Biochemist: The target is a YCII-related domain-containing protein from Thermoleophilia bacterium.

Target sequence: MPTYIREIAMEPGDEQRLAVRPEHREYVADLFAQGRIRMSGPLQGDAGAVLVYEAPSEAEARELVARDPYTREGVVREVSLREWVVVVPPADPAT

Starting minibinder: SEEEGLSPEERKRREAYREKRREIVRGAIQDNRELKKEIKDMSEEEREERVQEKIEKYKGKFEELRKEFGPDYKDTLKIVVRMFLSLLKNPNQ

Predicted structure:
């Protein structure tokens, strides 16, 4: 399954974005439960975020982005969306 | 997780709640954007009145949502109120 890494820019303390953030977090949690997001989180200082999607194509990754409440309400700016070739998998905690 | 083991009916009810809450938040953002444009030409007293009017509107909308879905569904009223109150602190440069 291809991996897509997305970076967004955010204004720290933007009250409109903060009003949308609970819905964004619910959406991201739903995608994680479906195996569609591998990991996600804000950058230090709340000045941006990174989201890592699992999707069969860029077009399908774009559909996931379009459904994000942050995108729908226009409270973030996309810095990039790129296919990401993951070379180092997570360490197995049992080894 | 708490979503594992939800019946199909419970999942449908939760999604209906989230959809209605999203519509309320969307309206609040639209109102906030419009009021932000108007606030520059208002006295401080007019700004406070207009902001309080919006706060009462959204208190009403979240009350209706709570009546329909019950207290177990978290709402975002406090965050919406904070968003409107922020218009009184710094009308911008």
């Amino acid at each position: 399954m291809p991996t897509y890494i997305r970076e967004i820019a955010m204004e720290p303390g933007d009250e409109q974005r903060l009003a949308v953030r609970p819905e964004h977090r619910e959406y991201v949690a739903d995608l994680f439960a479906q195996g569609r997001i591998r990991m996600s989180g804000p950058l230090q200082g709340d000045a941006g975020a990174v989201l890592v999607y699992e999707a069969p194509s860029e077009a399908e990754a774009r559909e996931l982005v379009a459904r994000d409440p942050y995108t729908r309400e226009g409270v973030v700016r996309e810095v990039s969306l790129r296919e990401w070739v993951v070379v180092v998998p997570p360490a197995d905690p049992a080894t | 997780s708490e979503e594992e083991g939800l019946s199909p009916e419970e999942r449908k009810r939760r999604e209906a709640y989230r959809e209605k809450r999203r519509e309320i938040v969307r309206g609040a953002i639209q109102d906030n954007r419009e009021l932000k444009k108007e606030i520059k030409d208002m006295s401080e007293e007019e700004r406070e009145e207009r902001v309080q009017e919006k706060i009462e509107k959204y208190k009403g909308k979240f009350e209706e949502l709570r009546k329909e879905f019950g207290p177990d569904y978290k709402d975002t009223l406090k965050i919406v109120v904070r968003m409107f109150l922020s218009l009184l602190k710094n009308p911008n440069q």

Structural biologist: All structures and outcomes here are computed, with each effect judged by how a predicted interface scores and nothing measured in a lab.

Biochemist: What happens with Met83Thr in the binder?

Structural biologist: Met83, in helix 3, rests against the target's Glu15 and Gln16. The swap is far inferior to the starting design by the score. No reliable pose emerges, perhaps because short, branched threonine cannot match methionine's reach.

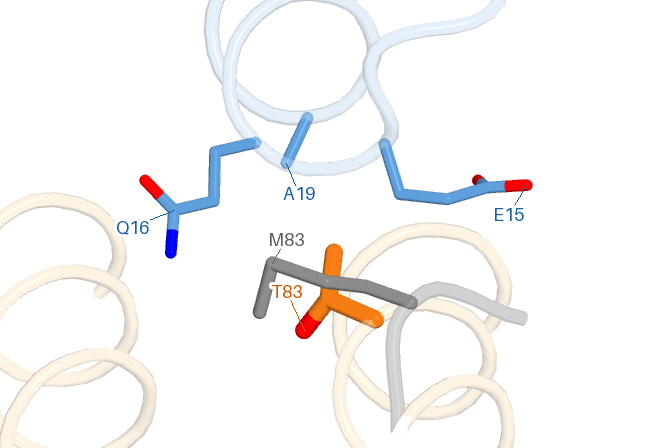
Met83Thr is shown with the old side chain gray, the new one orange, and target Glu15, Gln16 and Ala19 blue. Throughout, dashed lines are the polar contacts of just the one model drawn; only those that persist from model to model count as bonds in the text.

Biochemist: What about Glu2Pro/Leu77Ala?

Structural biologist: Neither loop residue Glu2 nor Leu77 in helix 3 consistently touches the target. By the score, the pair is superior and becomes the baseline, the design that later swaps build on. The new residues make no steady contact either, so the interface doesn't explain the gain.

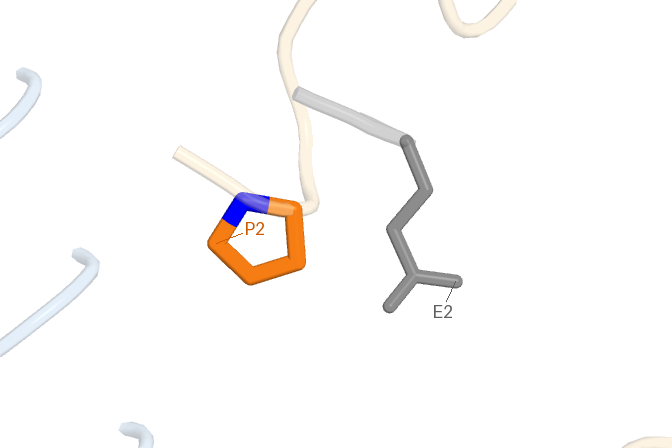
Glu2Pro is shown with the old binder laid onto the new pose and no target residue close enough to draw.

Biochemist: And Asn32Ser/Met83Phe?

Structural biologist: Asn32, in helix 1, hydrogen-bonds to target Gln16, while Met83 lies against that residue and Glu15. This round is far inferior by the score. The binder has no dependable placement. Serine may be too short or phenylalanine too bulky, but their effects can't be separated.

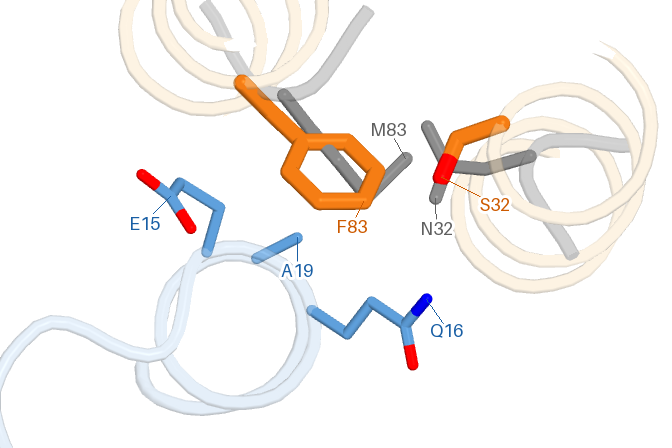
Asn32Ser/Met83Phe appears with target Glu15, Gln16 and Ala19.

Biochemist: How does Arg21Thr fare?

Structural biologist: From helix 1, Arg21 forms salt bridges with target Glu23 and Glu26. The score rates threonine far inferior. The pose becomes uncertain, probably because a short, neutral side chain cannot pair with those acids.

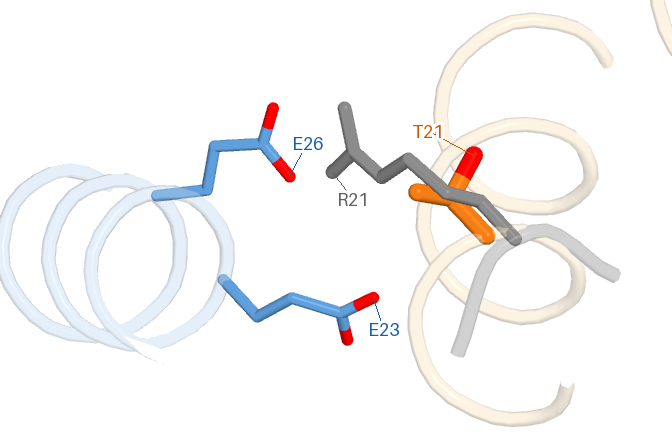
Arg21Thr is laid onto the earlier pose beside target Glu23 and Glu26.

Biochemist: What does Glu3Asp do?

Structural biologist: Glu3, in the binder's opening loop, sits near the like charge of target Asp30. Aspartate is inferior by the score. It has no regular target contact, which might be expected to ease repulsion, so the contacts leave this loss unexplained.

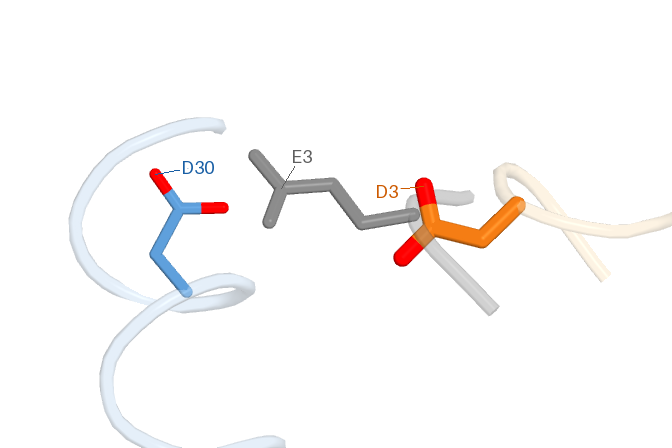
Glu3Asp is shown with target Asp30.

Biochemist: And Arg26His?

Structural biologist: Arg26, in helix 1, leans on target Glu73 and forms a salt bridge with it, but also approaches the target's positive Arg72. Histidine proves superior by the score and joins the baseline. It packs against Glu73 and hydrogen-bonds to it, although binder Arg21 loses its bridge to target Glu23. A mostly neutral ring plausibly holds Glu73 without repelling Arg72.

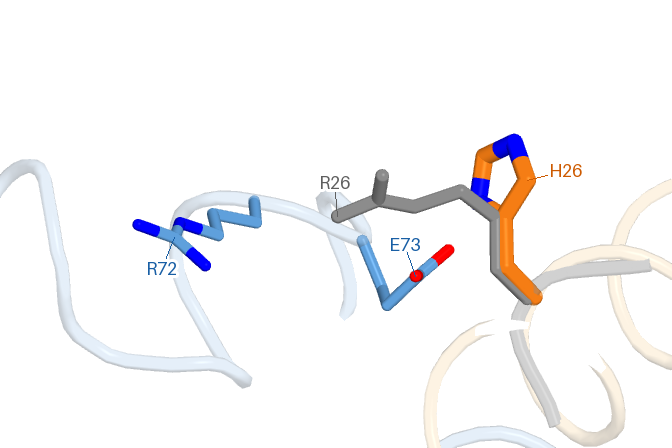
Arg26His appears with target Arg72 and Glu73.

Biochemist: What comes of Arg18Tyr/His26Asn?

Structural biologist: Arg18, in helix 1, lies along target Glu26 and forms salt bridges with it and Asp30, while His26 engages target Glu73. Together the swaps are far inferior by the score. No trustworthy complex is predicted. Losing the salt bridges is a likely cause, though losing histidine's ring could contribute.

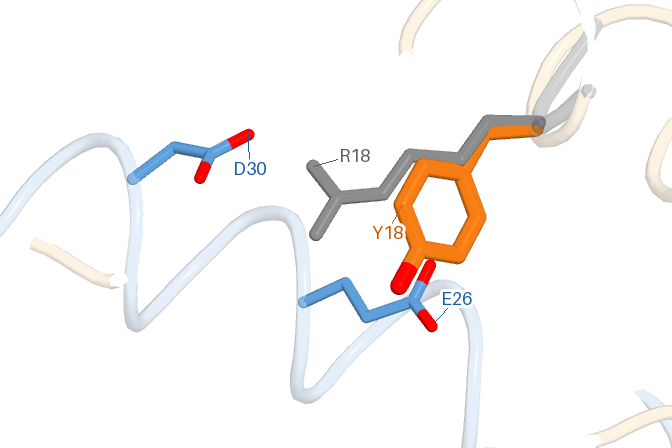
Arg18Tyr is overlaid on the earlier pose with target Glu26 and Asp30.

Biochemist: How about Val25Phe?

Structural biologist: Val25, in helix 1, nestles against target Glu23. By the score, phenylalanine is far inferior. The binder's position is unresolved, and I suspect the large ring crowds a closely fitting surface.

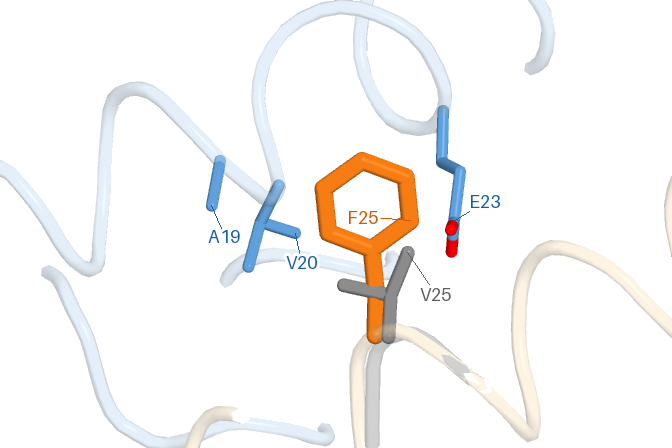
Val25Phe is laid onto the earlier pose near target Ala19, Val20 and Glu23.

Biochemist: And Ser1Asp?

Structural biologist: Ser1, at the tip of the opening loop, only grazes target Ala33. The score is essentially unchanged, so the baseline keeps serine. Aspartate finds no lasting partner, suggesting that this position contributes little.

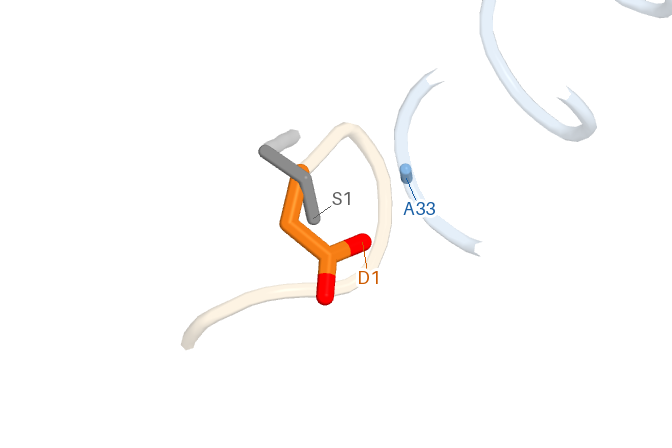
Ser1Asp is shown with target Ala33.

Biochemist: What happens with Arg33Asn/Arg82Tyr?

Structural biologist: Arg33, in helix 1, hydrogen-bonds to the target's Gln16 and the backbone of its Glu73. Arg82, in helix 3, makes a salt bridge with target Glu15. This variant comes out far inferior by the score. It lacks a credible pose, which could reflect the loss of either arginine's reach and charge.

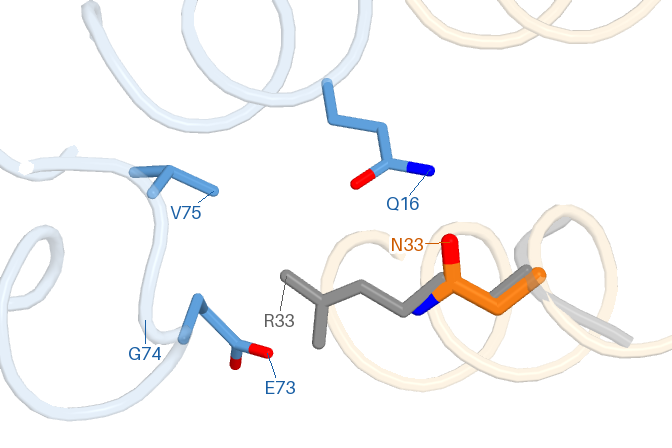
Arg33Asn is placed on the earlier pose with target Gln16, Glu73, Gly74 and Val75.

Biochemist: And Arg33Glu/Lys74Ile?

Structural biologist: Arg33 has those same hydrogen bonds, while the binder's loop residue Lys74 has no stable target contact. The score marks this pair as far inferior. Docking is uncertain. Glutamate cannot donate arginine's hydrogen bonds and might repel target Glu73, though Lys74Ile may also matter.

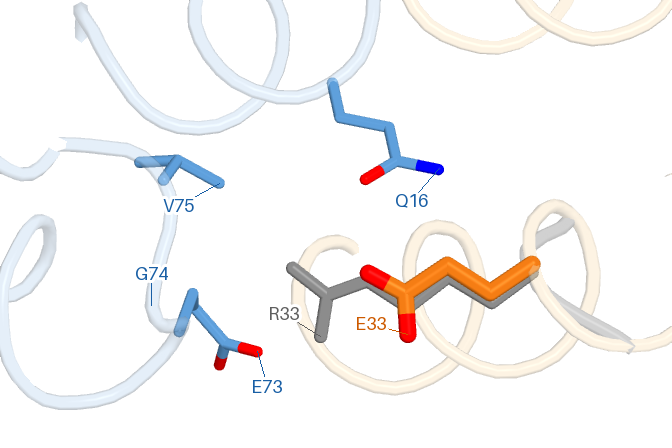
Arg33Glu is overlaid on the earlier pose beside target Gln16, Glu73, Gly74 and Val75.

Biochemist: What about Ile29Ala/Lys74Asn?

Structural biologist: Ile29, in helix 1, presses against target Gln16 and Val20, whereas Lys74 has no regular partner there. The result is far inferior by the score. No convincing arrangement appears. Alanine probably leaves a gap in the packing, but this round doesn't isolate it.

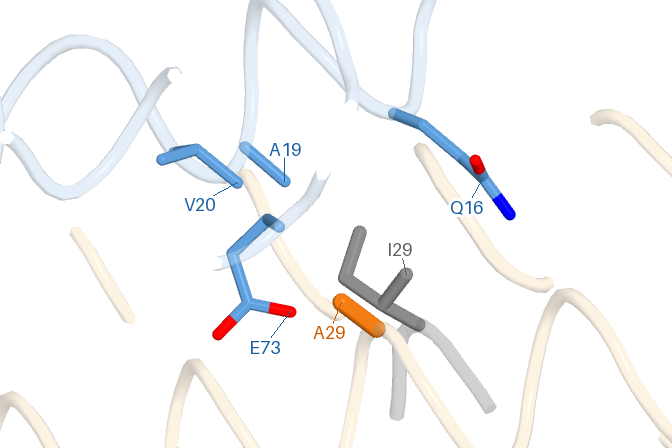
Ile29Ala appears with target Gln16, Ala19, Val20 and Glu73.

Biochemist: How does His26Ser/Arg33Gln do?

Structural biologist: Both original residues hydrogen-bond to target Glu73, Arg33 through that residue's backbone, and Arg33 also reaches target Gln16. Judged by the score, the swaps are far inferior. The prediction settles on no firm pose, possibly because the shorter side chains loosen the hold around Glu73. Either could be responsible.

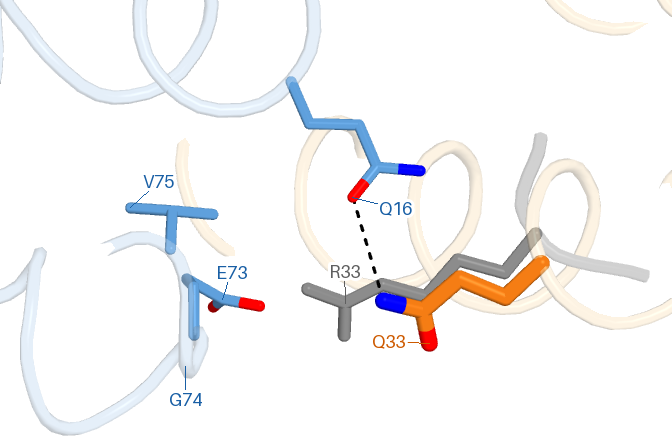
Arg33Gln is shown with target Gln16, Glu73, Gly74 and Val75.

Biochemist: And Ile55Val/Thr76Gln?

Structural biologist: Ile55, in helix 2, makes no consistent target contact, and loop residue Thr76 sits against target Pro22. The combination is superior by the score, and both swaps enter the baseline. Gln76 still touches Pro22 and adds hydrogen bonds to the target's Glu23 and Ala19 backbone, while Val55 gains no contact. Binder Arg21 regains its bridge to Glu23, and binder Arg22 stops packing there. Glutamine's longer reach and amide offer a plausible explanation, but Val55 may share the credit.

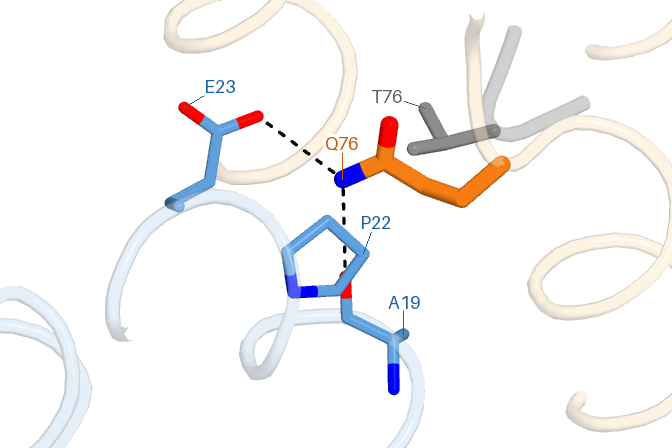
Thr76Gln appears with target Ala19, Pro22 and Glu23.

Biochemist: What does Asp75Glu do?

Structural biologist: Asp75 lies in the same binder loop, without a steady target partner. The score finds glutamate inferior. It has no partner either, but binder Arg82 loses its salt bridge to target Glu15, hinting at an indirect effect on helix 3.

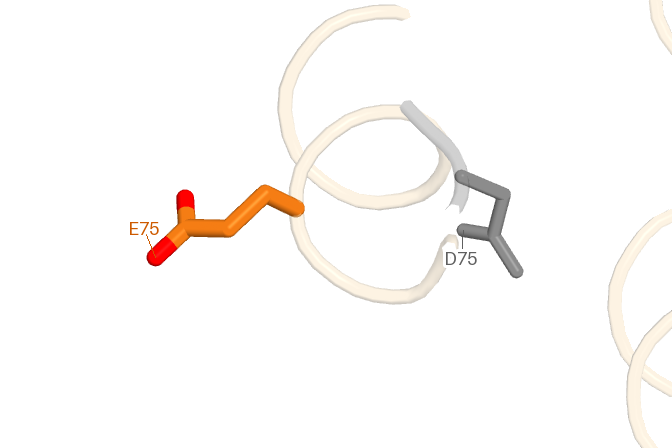
Asp75Glu is shown with the old binder laid onto the new pose and no target residue within drawing range.

Biochemist: And Asn32Asp/Glu56Asp?

Structural biologist: Asn32 hydrogen-bonds to target Gln16, while Glu56, in helix 2, has no persistent target contact. This pair is far inferior by the score. No pose can be trusted. Aspartate removes a hydrogen-bond donor at position 32 and adds negative charge facing an acidic target, which may hurt, though Glu56Asp can't be excluded.

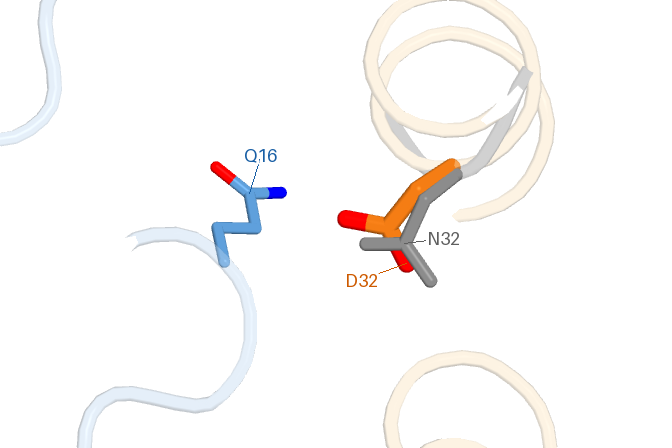
Asn32Asp is laid onto the earlier pose beside target Gln16.

Biochemist: Which design is best overall?

Structural biologist: The one carrying Glu2Pro/Arg26His/Ile55Val/Thr76Gln/Leu77Ala. It is far superior to the start by the score, and its interface is confidently predicted.

Final sequence: SPEEGLSPEERKRREAYREKRREIVHGAIQDNRELKKEIKDMSEEEREERVQEKVEKYKGKFEELRKEFGPDYKDQAKIVVRMFLSLLKNPNQ

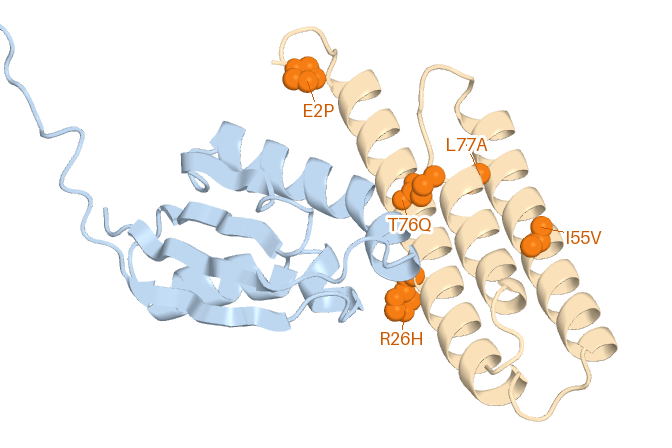
The whole final complex has the target pale blue, the binder pale orange, and side chains that differ from the start as orange spheres.

Biochemist: So what does this target want from a binder?

Structural biologist: The predictions favor long, positive side chains facing the acids on its helical surface: binder Arg18 with target Glu26 and Asp30, Arg21 with target Glu23 and Glu26, and Arg82 with target Glu15. Binder position 26 is different, with histidine preferred to arginine, probably because target Arg72 sits beside Glu73.

They also favor well-fitted nonpolar side chains. In the final model, binder Val25 and Ile29 cover target Val20, Ile79 meets target Leu18 and Ala19, and Met83 lies over target Glu15 and Gln16. Hydrogen bonds surround this packing, from binder Asn32 and Arg33 to target Gln16, from His26 and Arg33 to target Glu73, and from Gln76 to target Ala19 and Glu23.

Single swaps argue most strongly against threonine at binder positions 21 and 83 and a bulky ring at 25. The case for preserving Arg18, Ile29, Asn32, Arg33 and Arg82 is less direct, since it rests on paired swaps. Even the conservative Glu3Asp and Asp75Glu are disfavored, so the predictions support keeping those binder loop residues too.